Biochemist: The target is Ribonuclease VapC41 from Planctomycetia, with this sequence: MHLPYVNLWLALIFDTHFHHSSAKEWFDNVAAGTCNFCRMTQQGFFRLVTNPSVLNDETLTLREAWDTWDRMLSDPRIGFVGEPENIESQWRNFTERDSFSNKVWSDAYLAALAKAADMELVTFDRSFAQYEGLNCNILS

The starting minibinder is: MPESPLRRMGRIREILERSGASPREGRRLVRALVREWYPGLSPDDFDEVLDLFLSDLSDLVERDQ

Computed backbone of the complex, before any changes:
């Protein structure tokens, strides 16, 4: 079971993305029912694909984002995972430290969801290696 | 019209590699390039674009994590 970070979903969907070929090669080998969004990555994906500062002339309208979502979920490899009940304890474990950061919360939440649900987090972002015990696949 | 961040990632990677910058210096360089290439972004949009670059270039630049 795989939980891709939002940057992997962007790379997969937009063939103009620098990492598109890597994302596509990985996804080509994914088994049916094993590649999941969660609510957080769905929201992140929607926010990014409707932001013209991110996508410029490829920016989607809100309706087009939902149309894209429906097409993605029609793929038998793509599914959706709900929030596990024990996520707060994992999230606390990854963030209970003496440092200042307002940016760690969402990344650590996704790491905690993957850990609590016993899923492989898949990303291009090497910072996810910091989460001890996380099953993480960092593509390049 | 400026090239989108998605298309520009490879160009920034090349710049970082040629610069010989440390991971911390690389972070500052990426920030400066985003300001130069995407002038006039709101603070929230700037942060979002910057985070995309830093996340995808994490093998070369420092992240605040």
């Amino acid at each position: 079971m795989h939980l891709p970070y939002v940057n992997l979903w962007l790379a997969l969907i937009f063939d103009t993305h620098f990492h598109h070929s890597s994302a596509k090669e990985w996804f080509d080998n994914v088994a049916a029912g094993t590649c999941n969004f969660c609510r957080m990555t769905q929201q992140g994906f929607f926010r990014l694909v409707t932001n013209p500062s991110v996508l410029n002339d490829e920016t989607l309208t809100l309706r087009e984002a939902w149309d894209t979502w429906d097409r993605m979920l029609s793929d038998p490899r793509i599914g959706f995972v709900g929030e596990p009940e024990n996520i707060e304890s994992q999230w606390r474990n990854f963030t209970e430290r003496d440092s200042f950061s307002n940016k760690v919360w969402s990344d650590a939440y996704l790491a905690a969801l993957a850990k609590a649900a016993d899923m492989e987090l898949v990303t291009f972002d090497r910072s996810f290696a910091q989460y001890e015990g996380l099953n993480c696949n960092i593509l390049s | 019209m400026p090239e989108s961040p998605l298309r520009r990632m490879g160009r920034i990677r090349e710049i970082l590699e040629r610069s010989g910058a440390s991971p911390r210096e690389g972070r500052r360089l990426v920030r400066a390039l985003v300001r130069e290439w995407y002038p006039g972004l709101s603070p929230d949009d700037f942060d979002e674009v910057l985070d995309l670059f830093l996340s995808d270039l994490s093998d070369l630049v420092e992240r605040d994590q």

Structural biologist: All structures and binding effects here are inferred by computation, not observed in experiments.

Biochemist: The first candidate is L41H/S58E, two mutations in binder loops. What happens?

Structural biologist: The starting design has no reliable placement on the target, so neither old residue has known partners. This candidate is predicted to bind more weakly. Its placement is also uncertain, leaving the decline unexplained, and the start remains the current lead.

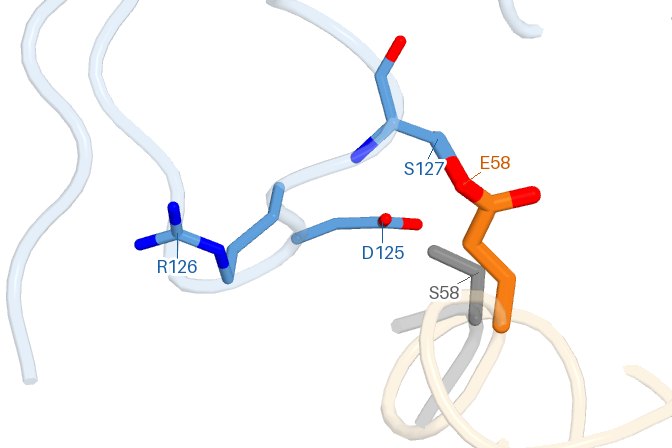
S58E near target D125, R126 and S127, with the old binder overlaid on the new pose; close-ups show old side chains in gray, new ones in orange and target residues in blue. In every panel, a dashed line is a polar contact in that particular model; the text goes by what most predictions agree on, which may be fewer bonds.

Biochemist: What about G10S/L52F, in helices 1 and 3?

Structural biologist: Again there are no dependable starting contacts. Predicted affinity decreases. The binding mode stays unresolved, and neither mutation can be blamed individually.

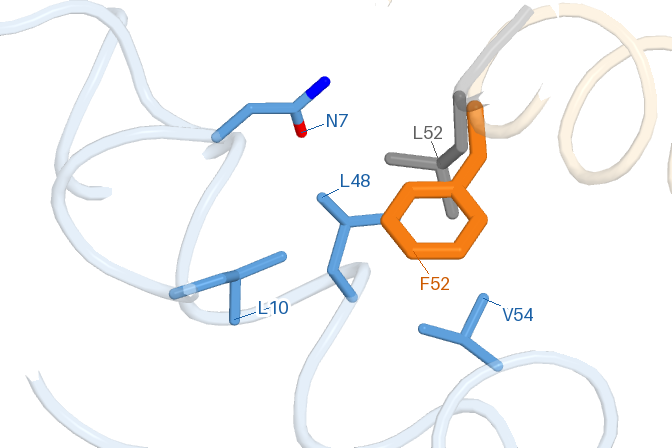
L52F with target N7, L10, L48 and V54.

Biochemist: And D56N alone, in helix 3?

Structural biologist: Binder D56 has no established partners, and predicted affinity is essentially unchanged. The asparagine hydrogen-bonds to target N7 and H19 and rests against H19, but the start stays the current lead.

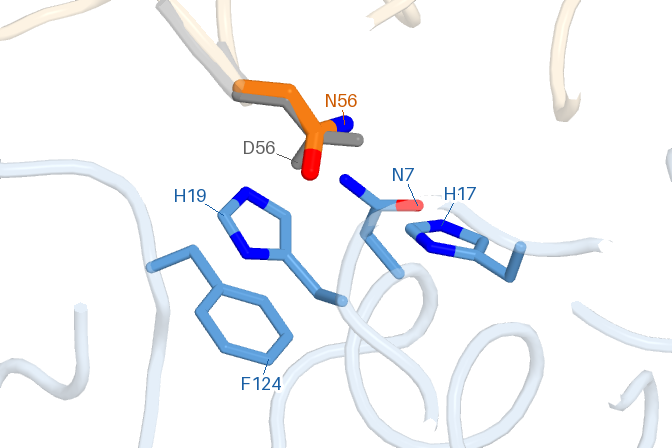
D56N with target N7, H17, H19 and F124.

Biochemist: Next is M1R/E3P/D45N/L52F, changing the N-terminal loop and helix 3, where contacts are still undefined.

Structural biologist: It is predicted to bind more tightly and becomes the current lead. Binder R1 forms a salt bridge with target D57, P3 grazes target N56, and N45 hydrogen-bonds to target S53. Binder F52 lies against target N7, L10 and V54, a largely nonpolar patch that plausibly suits an aromatic ring. Still, the four mutations share the credit.

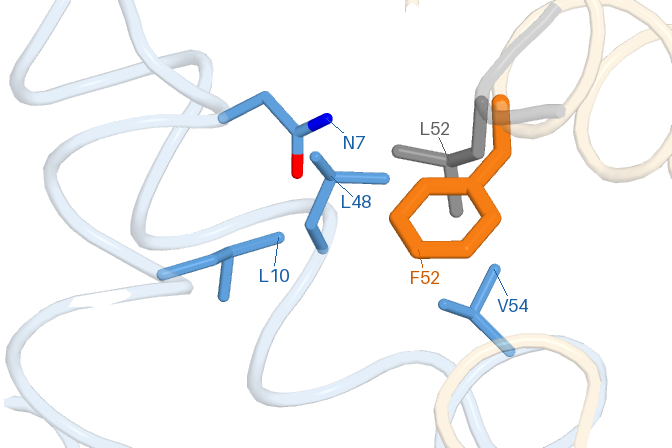
L52F beside target N7, L10, L48 and V54.

Biochemist: How does L6Q/D56Q compare?

Structural biologist: Binder L6, in helix 1, nestles against target F14, H17 and L55, with a backbone hydrogen bond to V54; binder D56 touches target H19. The pair is expected to reduce affinity. The placement becomes uncertain, perhaps because polar glutamine suits the leucine's greasy surroundings poorly, although D56Q could contribute.

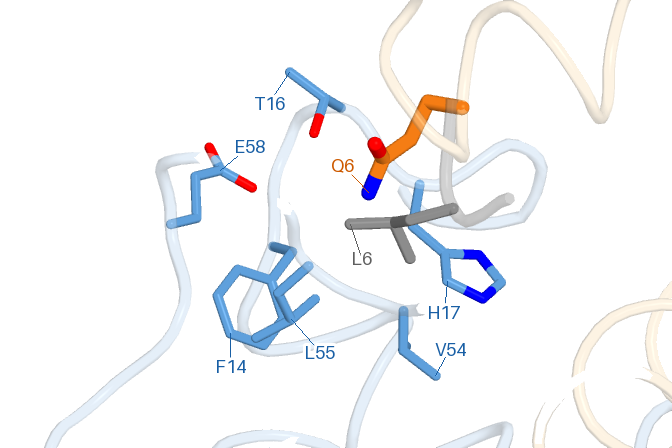
L6Q with target F14, T16, H17, V54, L55 and E58.

Biochemist: What does S4M do? That binder loop serine lies against target L55 and N56.

Structural biologist: Predicted affinity decreases sharply. No trustworthy arrangement remains, and I suspect there is too little room for a long side chain.

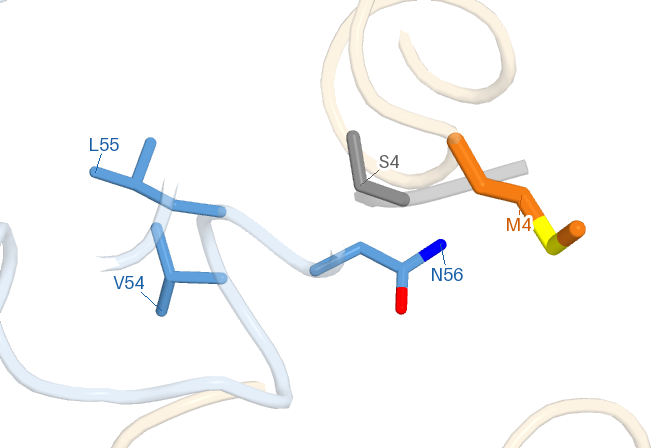
S4M with target V54, L55 and N56.

Biochemist: Now P5I/D56T. Binder P5, in helix 1, touches target S53 and V54, while D56 meets target H19.

Structural biologist: This candidate is predicted to bind much more weakly, and its interface is no longer defined. Proline may shape the start of the helix, and beta-branched threonine is generally unfavorable in helices, but the effects cannot be separated.

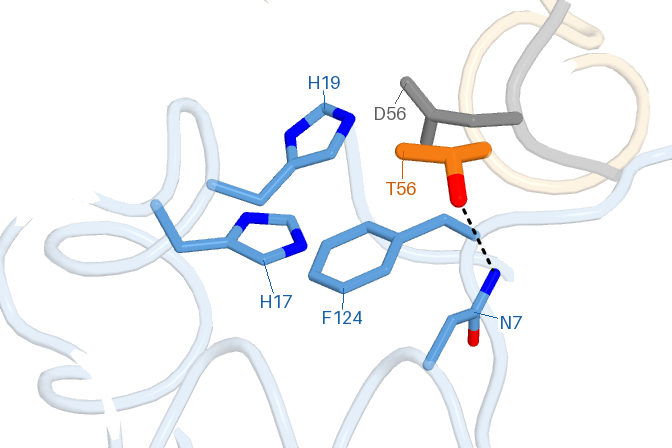
D56T with target N7, H17, H19 and F124.

Biochemist: And P5L alone, replacing that same proline against target S53 and V54?

Structural biologist: It is expected to reduce affinity, and the docking becomes unreliable. Leucine is nonpolar too, so proline's compact ring or backbone restraint probably matters more than greasiness.

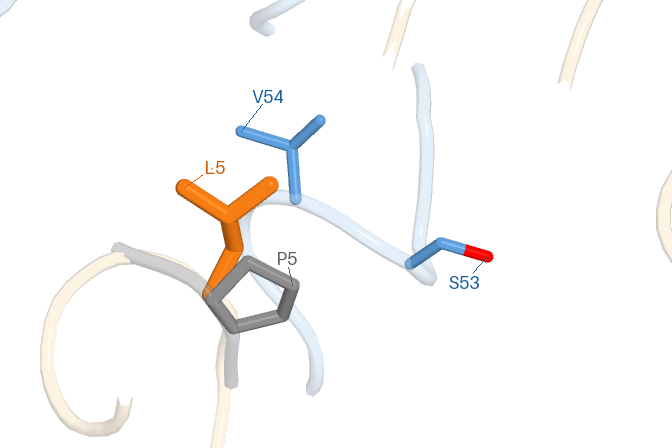
P5L with target S53 and V54.

Biochemist: D51L changes a helix 3 aspartate that forms a salt bridge with target K103.

Structural biologist: Predicted affinity decreases steeply, with no clear binding mode left. Leucine cannot pair with lysine's charge, which may explain the loss.

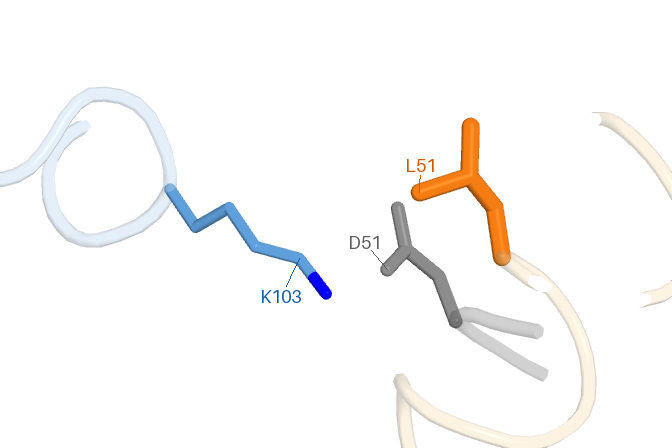
D51L with target K103.

Biochemist: What about E48Q? That helix 3 glutamate hydrogen-bonds to target N51.

Structural biologist: The candidate is predicted to bind more weakly, and its position is uncertain. Glutamine can still hydrogen-bond, so the missing charge may matter, particularly with target R47 nearby.

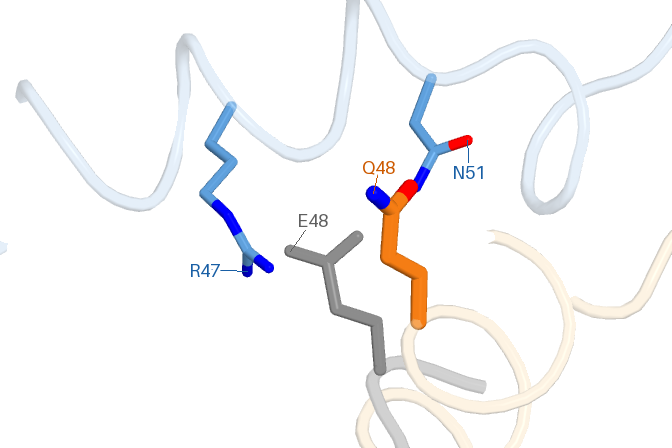
E48Q with target R47 and N51.

Biochemist: Then P3H/S4Y/R7H/E48Q. What do the old residues touch?

Structural biologist: Binder P3 brushes target N56, S4 meets target L55 and N56, and E48 bonds to target N51. Binder R7, in helix 1, touches target T16 and pairs with target E58. Together the mutations are expected to reduce affinity greatly. No credible interface survives. Bulk at position 4 and the neutralized glutamate echo earlier losses, and histidine probably cannot keep arginine's salt bridge.

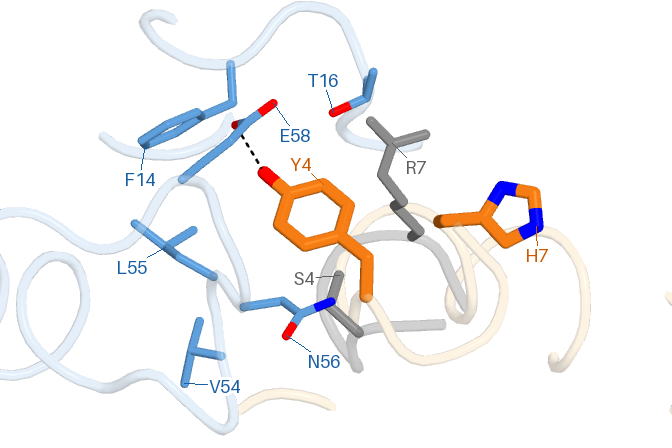
S4Y and R7H with target F14, T16, V54, L55, N56 and E58.

Biochemist: How about R1K/D56N? Binder R1 pairs with target D57, and D56 rests on target H19.

Structural biologist: Predicted affinity increases, making this the current lead. K1 keeps the salt bridge, and binder N56 stays against target H19, adding a hydrogen bond involving backbone. Binder S55 and S58 gain hydrogen bonds to target N7 and F124, respectively, while E48 loses its bond to target N51. The neutral amide may help this end of helix 3 settle, though D56N made little difference in the starting design and is not isolated here.

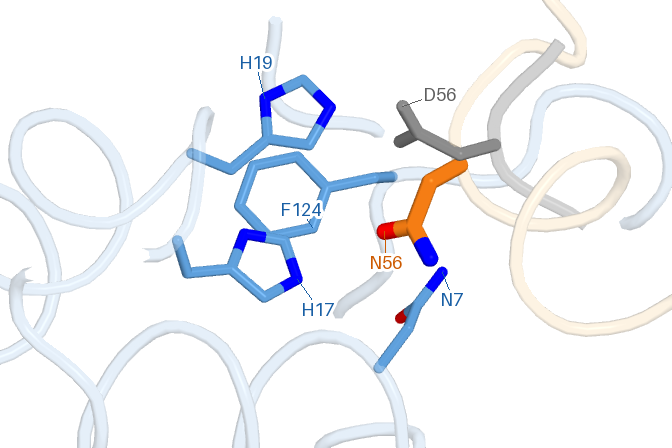
D56N beside target N7, H17, H19 and F124.

Biochemist: K1R/N45D restores two earlier residues. Binder K1 pairs with target D57, and N45 hydrogen-bonds to target S53.

Structural biologist: Predicted affinity stays about level, so the current lead stands. R1 only skims target N56 and D57, D45 keeps the bond to target S53, and binder E48 regains target N51. Both positions seem tolerant of these similar residues, unless the effects cancel.

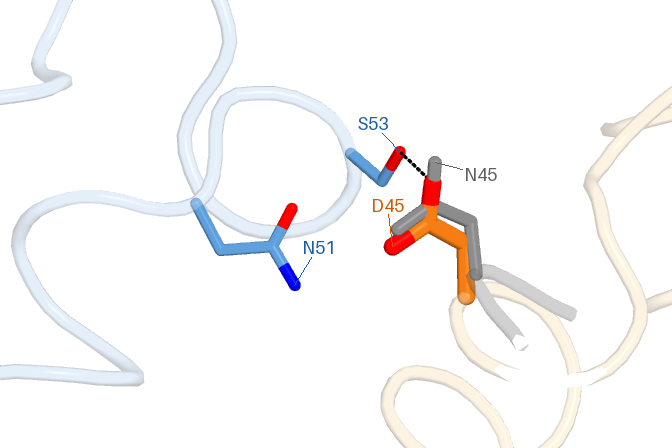
N45D with target N51 and S53.

Biochemist: Next, R7Q/S55Q. Binder R7 engages target T16 and E58, and S55, in helix 3, has a backbone hydrogen bond with target N7.

Structural biologist: The pair is expected to reduce affinity. Q7 scarcely reaches target E58, and Q55 leans on target Y5. Binder N56 gains a hydrogen bond to target N7, but N45 loses its bond to target S53. The broken salt bridge is a plausible cause, though either mutation could contribute.

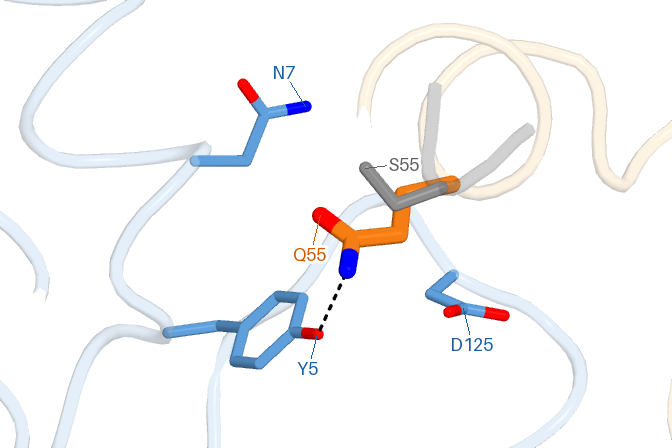
S55Q with target Y5, N7 and D125.

Biochemist: What happens with P5L/R7K/R13V/S55A?

Structural biologist: Binder P5 touches target S53 and V54, R7 engages target T16 and E58, R13 in helix 1 lies on target F18, and S55 bonds to target N7. This candidate is predicted to bind far more weakly, with no dependable placement. P5L was already unfavorable alone, and valine may fall short of F18, but individual contributions are unresolved.

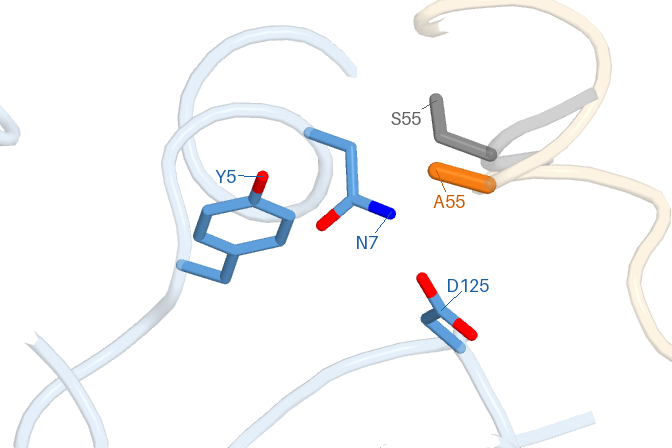
S55A with target Y5, N7 and D125.

Biochemist: And R8A? That helix 1 arginine has no consistent contact with the target.

Structural biologist: It is expected to enhance affinity and becomes the current lead. Alanine makes no lasting contact either, but binder M9 now touches target H17, while binder P2 loses a backbone hydrogen bond to target N56. The effect is probably indirect: alanine favors helices, and removing one charge from an arginine-rich stretch may ease repulsion.

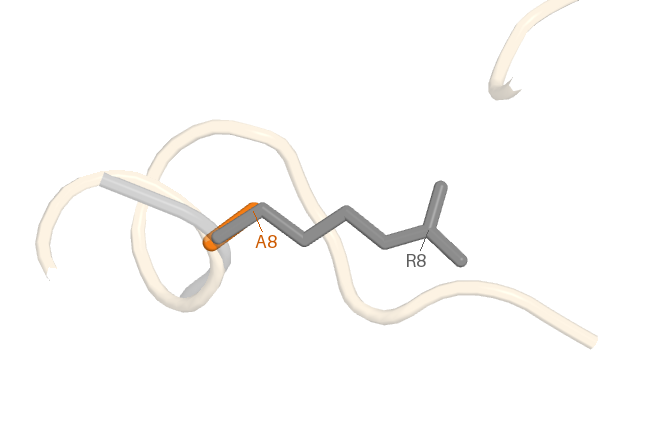
R8A, with no target residue close enough to be drawn.

Biochemist: What about M9R/F52V/N56S/S58Y?

Structural biologist: Binder M9 rests on target H17 and F18, F52 on target L10, H17 and V54, and N56 bonds to target H19. Binder S58 hydrogen-bonds to the backbone of target F124 and R126 and touches D125. Predicted affinity decreases substantially, and the arrangement becomes uncertain. Lost nonpolar contact at 9 and 52, a shorter side chain at 56 and crowding at 58 could all contribute.

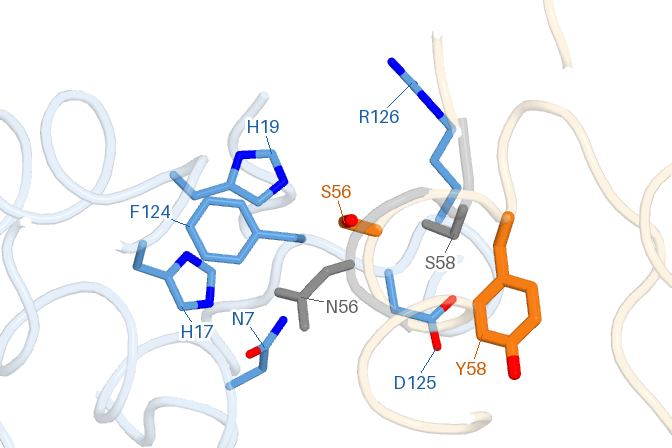
S58Y and N56S with target N7, H17, H19, F124, D125 and R126.

Biochemist: Which design is best overall?

Structural biologist: The R8A candidate, which carries M1K/E3P/R8A/D45N/L52F/D56N relative to the start. It is predicted to bind much more tightly than the start, through a confidently modelled interface. Its sequence is: KPPSPLRAMGRIREILERSGASPREGRRLVRALVREWYPGLSPDNFDEVLDFFLSNLSDLVERDQ

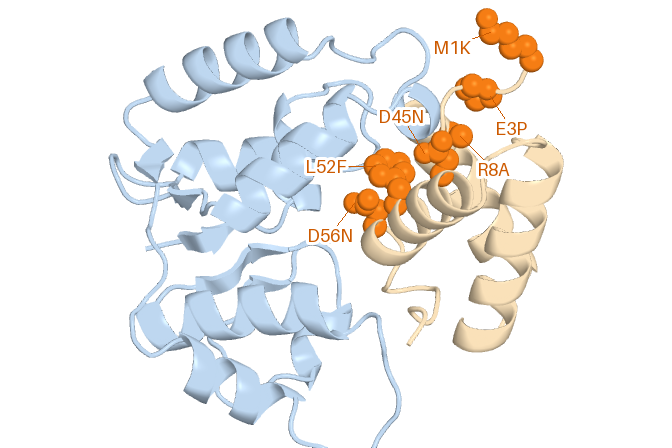
The final complex, with the target in pale blue, the binder in pale orange and side chains that differ from the start as orange spheres.

Biochemist: So what does this target want from a binder?

Structural biologist: The predictions favor a nonpolar center, with binder L6, M9 and F52 covering target L10, F14, H17, F18, V54 and L55, and binder R13 also resting on F18. Beside that, they favor a small serine at binder position 4 and proline at 5, against target residues 53 to 56.

Around the edge, they favor complementary charges: binder R7 for target E58, E48 for target R47, and R63 for target D107 and D125, although position 63 is never varied. Aspartate at binder 51 also appears important, though its salt bridge to target K103 is seen in an earlier lead and not in the final one. Compact polar residues supply hydrogen bonds: binder N45 or D45 to target S53, S55 to target N7, N56 to target H19, and S58 to the backbone of target F124 and R126. At binder position 8, away from the target, alanine is preferred to arginine.

Single mutations argue against enlarging binder S4, replacing P5 with leucine, or removing the charge from E48 or D51. Combined mutations suggest, less directly, avoiding polar residues at 6 and 9, a smaller side chain at 52, loss of arginine at 7, and bulk at 55 or 58.